# Mutating a minibinder against elongation factor P

The target is elongation factor P from fabids, possibly a single domain of it.

Target sequence: MCTDRNGTIVLMDVKTFDQLEVSQELFGKDAKYLQGEMRVIVRLYDDIPLSASVPKRVTCIVKEAQDPMKGVPAPPKDKKVVLENGLTVEVPMFVVPGDAVVINTETDSYIERAKA

Starting binder sequence: QRHLYDRGRRREAVFYILPPENEDMRAEVEAVVAEPADGAGRERKMRRIMAIFRKYRERARAARQ

In silico complex, binder last:
Amino acid sequence: MCTDRNGTIVLMDVKTFDQLEVSQELFGKDAKYLQGEMRVIVRLYDDIPLSASVPKRVTCIVKEAQDPMKGVPAPPKDKKVVLENGLTVEVPMFVVPGDAVVINTETDSYIERAKA
Amino acid sequence: QRHLYDRGRRREAVFYILPPENEDMRAEVEAVVAEPADGAGRERKMRRIMAIFRKYRERARAARQ
């Protein structure tokens, strides 16, 4: 968890070590990907934060998965899973709850299982 | 002509997200930042700060088990 009770995120500049408090809303739709110790890019004008970006690839944890197929001939298809951040994505059938998966944050889609 | 004096500076910067509920971690990071640094000191500060992040990440993981 990387936000406080008010949805405020504390950031530290990697070069100057200055701290900056921002609303998670600065990230727009990408706020769901925020994690502690994540590197983010903040765009500023006269030191006022205007927008921010998460990495294009983020590792998320699978929370829930569809039940395995029953009685269906083996056509290839993905299943839907819900990640701990609430996002629903389609993944290969071998992905199970508790797995770490890499997500494309620009398309909100599954890339691969994360390595341990 | 007044638009010549109204120049803002745009920049991008890379930030790390700090856990907001870990005051001990913040205090340790702030103490490192406050230390004077010579020419090689900035790299040493960054390494120390990364070690602080790792320490608190491991503590948080252990506390969940």
């Amino acid at each position: 968890m990387c936000t406080d009770r008010n949805g405020t995120i504390v950031l530290m500049d990697v070069k100057t070590f200055d701290q900056l408090e921002v609303s998670q809303e600065l990230f727009g739709k990408d706020a769901k990907y925020l994690q502690g110790e994540m590197r983010v890019i903040v765009r500023l004008y006269d030191d006022i934060p205007l927008s921010a970006s998460v990495p294009k690839r983020v590792t998320c944890i699978v929370k829930e998965a569809q039940d395995p197929m029953k009685g269906v001939p083996a056509p290839p298809k993905d299943k839907k899973v819900v990640l701990e951040n609430g996002l629903t994505v389609e993944v290969p059938m071998f992905v199970v709850p508790g797995d770490a998966v890499v997500i494309n944050t620009e398309t909100d889609s599954y890339i691969e299982r994360a390595k341990a | 002509q007044r638009h010549l004096y109204d120049r803002g500076r745009r920049r991008e910067a890379v930030f790390y997200i700090l856990p907001p509920e870990n005051e001990d971690m913040r205090a340790e990071v702030e103490a490192v930042v406050a230390e004077p640094a010579d020419g090689a000191g900035r790299e040493r500060k960054m390494r120390r700060i990364m070690a602080i992040f790792r320490k608190y990440r491991e503590r948080a993981r252990a506390a969940r088990q």

Every structure and outcome here comes from computation, not from a laboratory measurement.

## The binder's strand and its flanking loops

The first mutant is P19M/M46R. Binder P19, in the loop after the strand, has no steady target contact, while M46, in the second helix, rests against target V14 and F17. The mutant ranks about level with the starting design, which remains the parent. M19 reaches target G36, but R46 only grazes the methionine's former partners, so a small gain and a small loss may cancel.

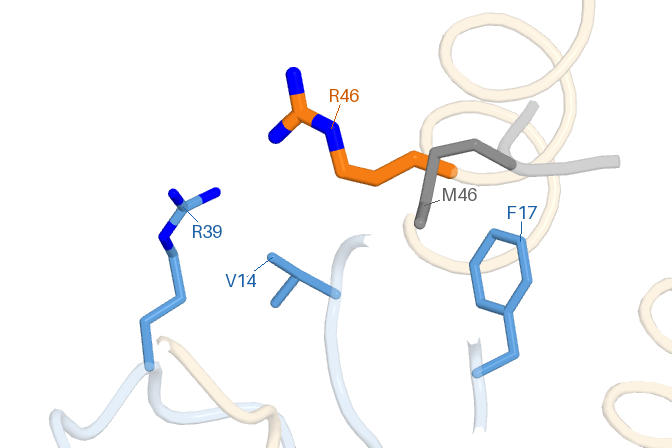
M46R beside target V14, F17 and R39, with the old side chain in gray, the new one in orange and target residues in blue. Each close-up shows one of several predicted models, with close polar atoms joined by dashes; the text counts only contacts that most of the models share.

E21D shortens an acidic loop residue that makes no lasting contact with the target. The mutant is a better predicted binder and becomes the parent. D21 has no steady partner either, but binder P19 now meets target G36, binder M25 meets target E37, and binder R64 forms a salt bridge with target E84. The benefit is probably indirect, perhaps through the way the loop settles.

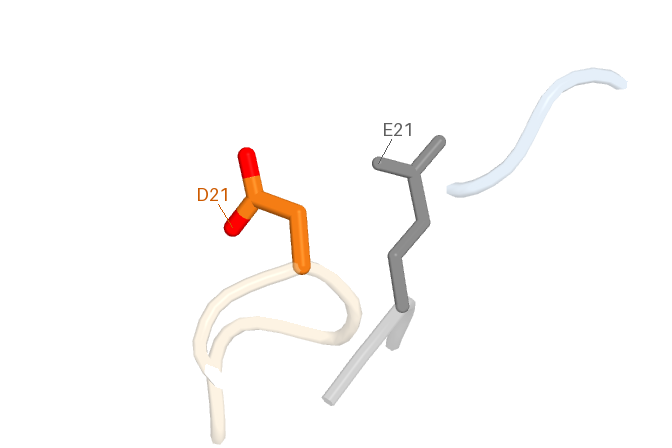
E21D, with no target residue near enough to draw.

R11G/P19M alters both ends of the strand. Binder R11 pairs its backbone with target L44, lies against that side chain and forms a salt bridge with target D47; P19 touches target G36. Computed binding drops sharply, and the parent is kept. The complex has no reliable pose. Since P19M was tolerated in the first mutant, suspicion falls on glycine, which removes the side-chain contacts and tends to loosen a strand.

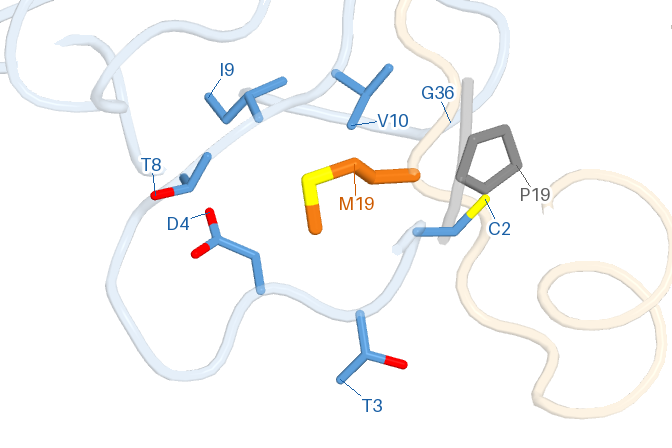
P19M near target C2, I9, V10 and G36.

In R9G/F15E, the binder loses an arginine that engages target Y45 and D46, and a phenylalanine that sits among target L11, M12, D13, L20 and V42. This mutant comes out ahead in the prediction, and both mutations are carried forward.

The pose shifts. G9 only brushes the arginine's old partners, while E15 pairs its backbone with target V14, lies against target V14 and I41, and forms a salt bridge with target R39. Binder R10 takes over the backbone pairing with target D46, and binder E12 replaces R11 opposite target L44. The strand has thus slid by one residue, a change of register. A likely reason is that glutamate fits poorly in the largely nonpolar phenylalanine site but well beside an arginine, although this mutant cannot separate the two mutations.

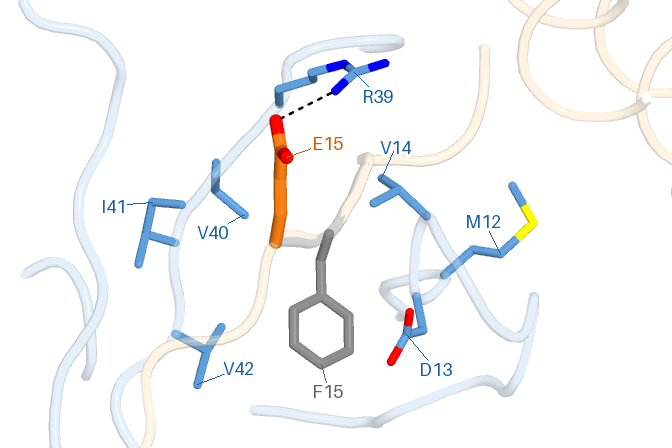
F15E among target M12, V14, R39, I41 and V42.

G9I/D21Y puts bulk into the loops on either side of the strand. In the parent, G9 lightly touches target Y45 and D46, and D21 hydrogen-bonds to the backbone of target G36 and, through its own backbone, to target E37. The mutant is a far poorer predicted binder and is discarded. No dependable pose emerges. Either loop might need a small residue, but the blame cannot be assigned.

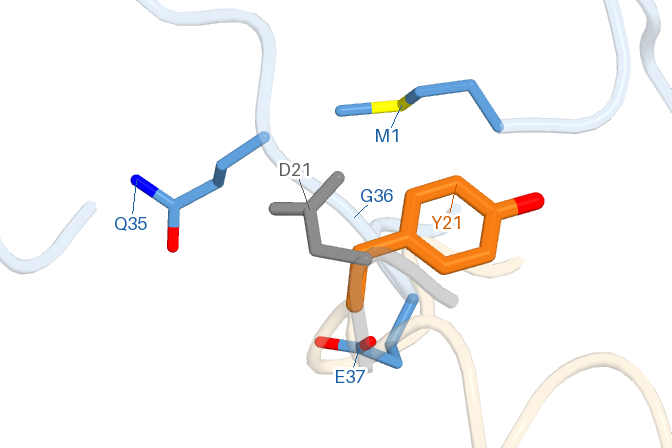
D21Y, laid onto the parent's pose, near target M1, Q35, G36 and E37.

Next comes V14I/P20Y. Binder V14 pairs its backbone with target V42 and leans on target L44, while binder P20 rests on target E37. The pair is predicted to impair binding severely, so the parent stands. With the pose uncertain, there are no new contacts to read. Exchanging a rigid proline for a large aromatic residue is the more drastic change, and plausibly the harmful one.

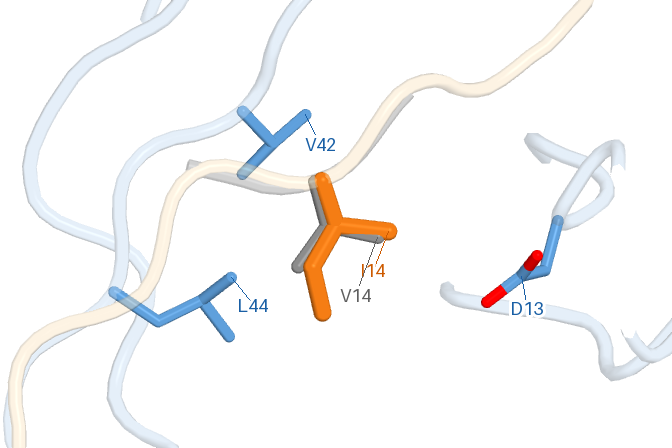
V14I beside target D13, V42 and L44.

## Position 19 and the helix contacts

P19M/R42P removes one proline and introduces another. Binder P19 now only skims target C2, V10, G36 and E37, and binder R42, in the second helix, lies against target F17. Computed binding rises greatly, making this mutant the parent.

M19 pairs its backbone with target V10 and lays its side chain on target V10 and M12, while P42 keeps the contact with target F17. Proline has no backbone NH to donate, so replacing it may let the strand pairing run further. P19M made no such bond in the first mutant, which had the earlier register, suggesting that its value depends on alignment. P42 may also contribute.

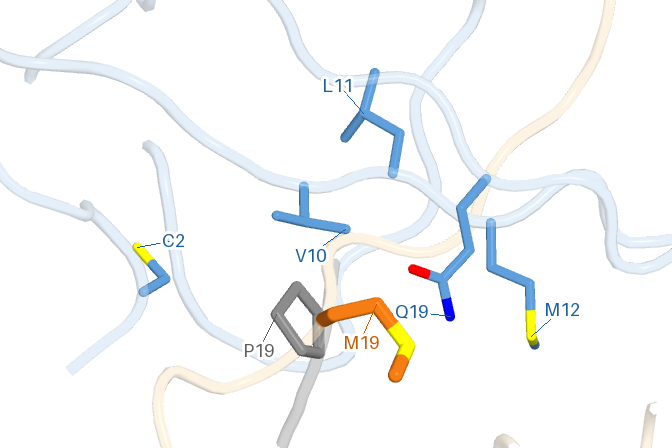
P19M beside target V10, L11, M12 and Q19.

M19L/M50E changes that new methionine, with its contacts to target V10 and M12, along with a second-helix methionine that has no steady partner. The mutant ranks better and takes over as parent. L19 preserves the backbone bond to target V10 and touches target M12 and Q19. E50 adds a salt bridge to target R39, the arginine already engaged by binder E15. That charge pairing is an attractive explanation, though both mutations arrive together.

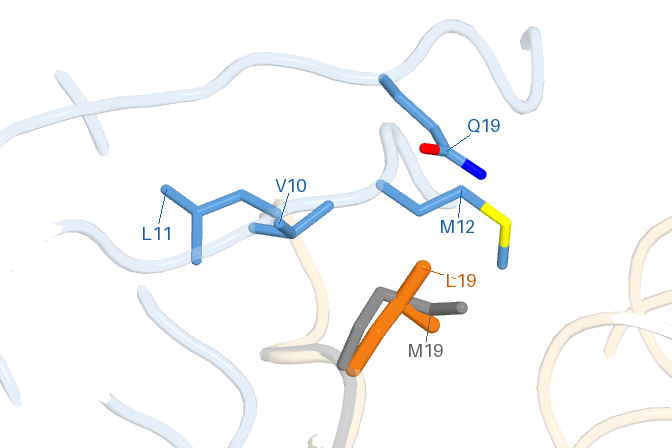
M19L next to target V10, M12 and Q19.

E12F/V14A trades bulk between two strand positions. Binder E12 and V14 both lean on target L44 and pair their backbones with target L44 and V42, respectively; E12 also sits near the like charge of target D47. Predicted binding is essentially unchanged, and neither mutation is kept. F12 removes the charge conflict and still touches the leucine, whereas A14 loses it. Both backbone pairings survive and may matter more than these side chains.

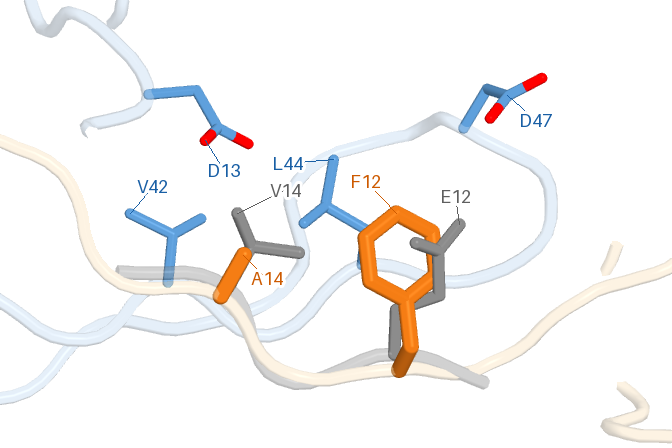
V14A and E12F with target D13, V42, L44 and D47.

E30N replaces a glutamate in the binder's first helix that hydrogen-bonds to target Q19. The prediction hardly moves, leaving the parent in place. N30 makes the same bond, so a neutral polar group appears to serve as well as a charged one.

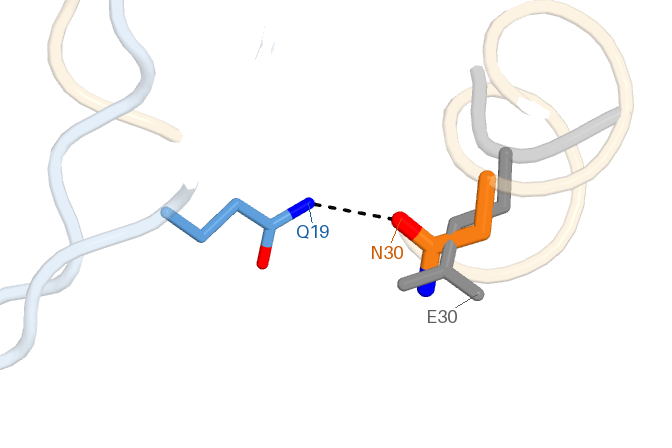
E30N with target Q19.

Y5S/P42R combines a change at Y5, which has no steady target contact, with a return to arginine at binder position 42, where proline touches target K15 and F17. The mutant falls behind in the prediction and is dropped. S5 makes no contact and R42 touches the same residues, but binder V29 loses target M12 and binder M46 loses target V14. Proline may position the helices better, or arginine may sit unfavorably near the target's lysine; an effect of Y5S is not excluded.

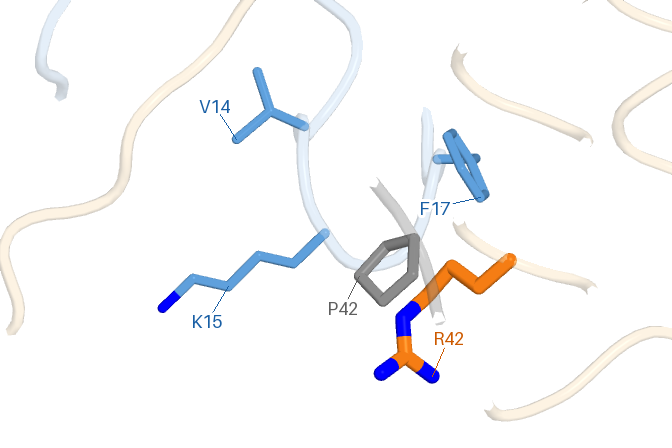
P42R near target V14, K15 and F17.

In L19M/E30N, the parent's L19 pairs with target V10 and touches target M12 and Q19, and its E30 hydrogen-bonds to that same Q19. The two designs rank about equally, so the parent stays. M19 keeps the backbone bond and lies on target V10 and M12, and N30 keeps its hydrogen bond. Because E30N alone is neutral, leucine and methionine look interchangeable here, which points to M50E as the source of the earlier gain.

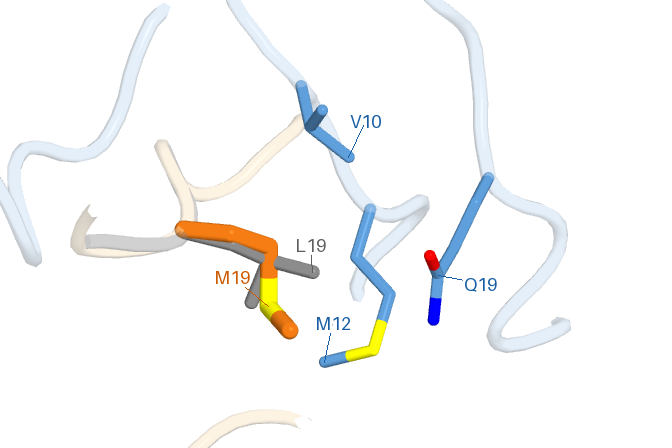
L19M beside target V10, M12 and Q19.

## Side chains along the strand and N-terminal loop

V14I, now alone, enlarges the binder residue that pairs with target V42 and leans on target L44. Computed binding holds steady, and the mutation is not adopted. I14 retains both interactions. This tolerance strengthens the case against P20Y in the earlier double mutant, although the parent has changed since then.

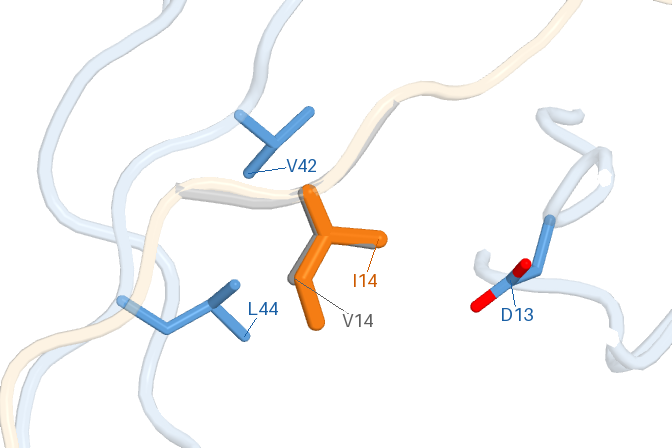
V14I with target D13, V42 and L44.

L4F/V14A shrinks the same valine, the one resting on target L44, and enlarges binder L4, which has no regular partner. The mutant is neither a better nor a poorer predicted binder, and the parent is retained. F4 finds no steady contact. A14 gives up target L44 but keeps its backbone bond, and binder E15 packs against target R39. The valine's side-chain contact seems dispensable.

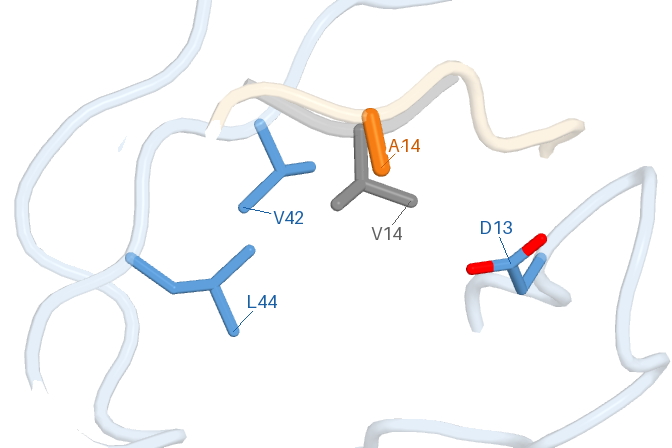
V14A beside target D13, V42 and L44.

Y5R places a positive charge where the binder's tyrosine makes no lasting contact. It has no clear effect on predicted binding and is left out. R5 also stays off the target. This indifference suggests that P42R caused the loss in Y5S/P42R, though serine itself is never tested alone.

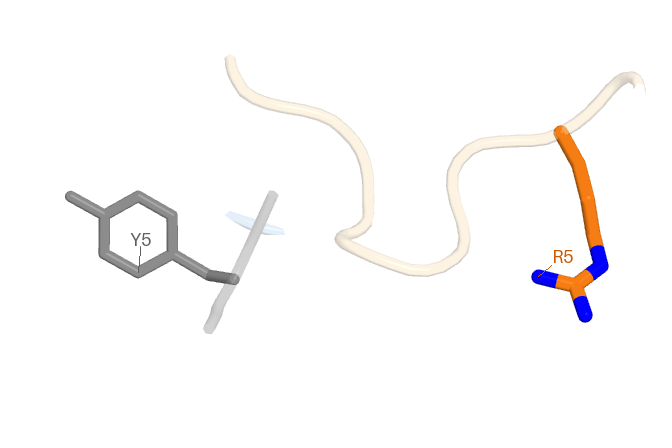
Y5R, with the old binder laid onto the new pose and no target residue close enough to draw.

E15F restores the starting residue at a position where glutamate pairs with target V14, touches target V14 and I41, and forms a salt bridge with target R39. The mutant ranks far worse and is set aside.

F15 returns to the site formed by target L11, M12, D13, L20 and V42, and the strand slips back, with binder G9 pairing with target D46 and binder R11 with target L44. This single mutation shows that position 15 can decide the register. Phenylalanine apparently claims a good local site at the cost of the salt bridge and the alignment that suits the rest of the binder.

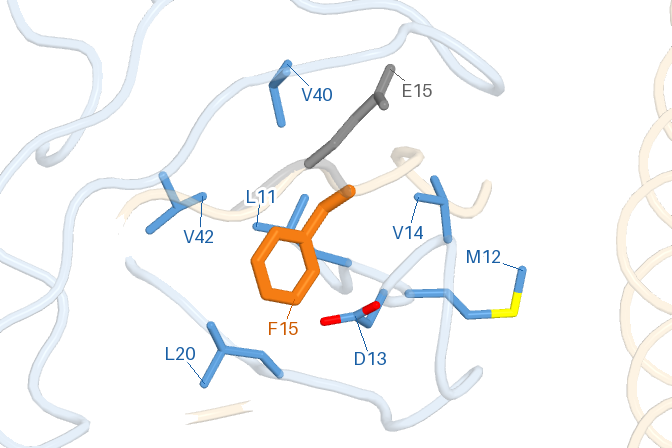
E15F among target L11, M12, D13, L20 and V42.

V14A/E30N alters the binder valine that leans on target L44 and the glutamate bonded to target Q19. The result is a near tie in the prediction, and the parent continues. A14 loses the leucine but still pairs with target V42, and N30 preserves the hydrogen bond. Each behaves as before, with no sign that combining them helps.

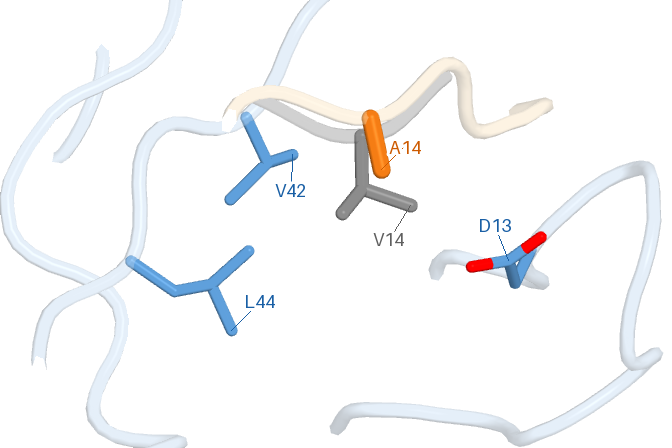
V14A near target D13, V42 and L44.

L18M changes a strand residue that nestles among target C2, L11, L34 and Q35 and pairs its backbone with target E37 and M38. Predicted binding stays about the same, so leucine remains. M18 keeps the pairing and most of those neighbors, exchanging target C2 for target I9 and G36. The site seems to accept either nonpolar shape.

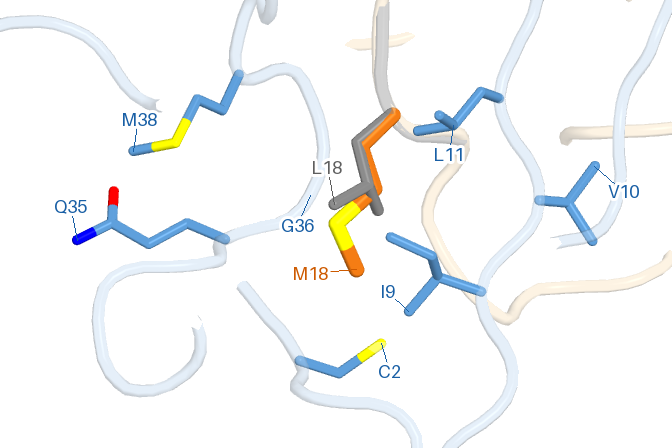
L18M among target C2, I9, L11, Q35, G36 and M38.

E12Q/E15F removes two acidic groups from the strand. Binder E12 pairs with and leans on target L44, close to target D47, while binder E15 lies on target V14 and I41 and bridges to target R39. Computed binding goes down steeply, and both mutations are rejected. F15 again takes its original site, the register reverts, and Q12 ends up against target I41. E15F alone produces a similar loss, and neutralizing position 12 does not rescue it.

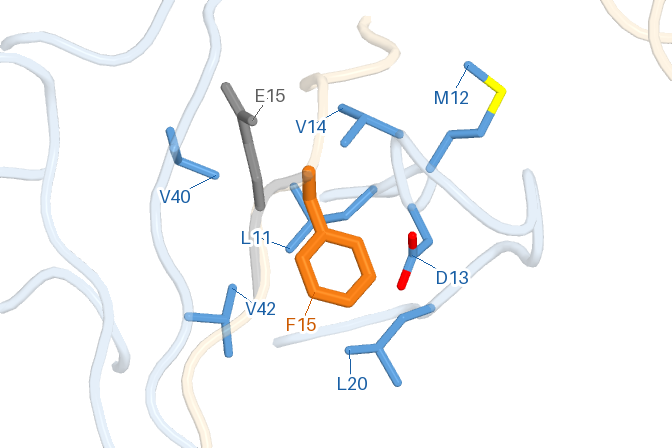
E15F with target L11, M12, L20, V40 and V42.

## What the predictions favor

The best design is the parent established by M19L/M50E. It carries R9G, F15E, P19L, E21D, R42P and M50E, ranks far better than the start and has a confidently modelled interface.

Its sequence is: QRHLYDRGGRREAVEYILLPDNEDMRAEVEAVVAEPADGAGPERKMRRIEAIFRKYRERARAARQ

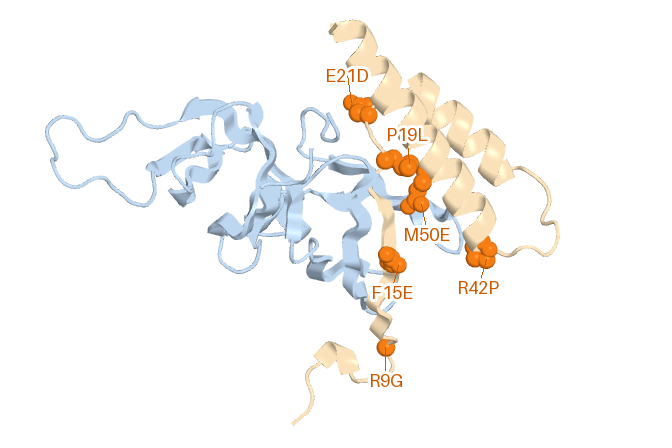
The whole final complex, with the target in pale blue, the binder in pale orange and side chains that differ from the start as orange spheres.

The predictions favor a binder strand that pairs with the target's backbone on both sides, in one particular register. Binder positions 10, 12, 14, 16 and 18 follow target D46, L44, V42, V40 and E37/M38, while positions 15, 17 and 19 pair with target V14, M12 and V10. Glutamate at 15 appears to hold this alignment by facing target R39, leaving binder Y16 to fill the site around target L11, L20 and V42. Positions 18 and 19 suit leucine or methionine, with 19 able to donate a backbone hydrogen bond.

The helices supply a nonpolar surface, with binder V29, V33, M46 and I49 covering target M12, V14 and F17. Proline is favored over arginine at binder position 42, and aspartate over glutamate at 21. Charges are complemented by binder E50 against target R39 and binder R57 against target E37. Binder positions 4, 5, 12, 14 and 30 tolerate substitution in the final register, without a predicted gain.

The clearest thing to avoid is phenylalanine at binder position 15, which draws the strand into the poorer register. Glycine within the strand and bulky residues at loop positions 9, 20 and 21 are also suspect, although that evidence comes only from double mutants.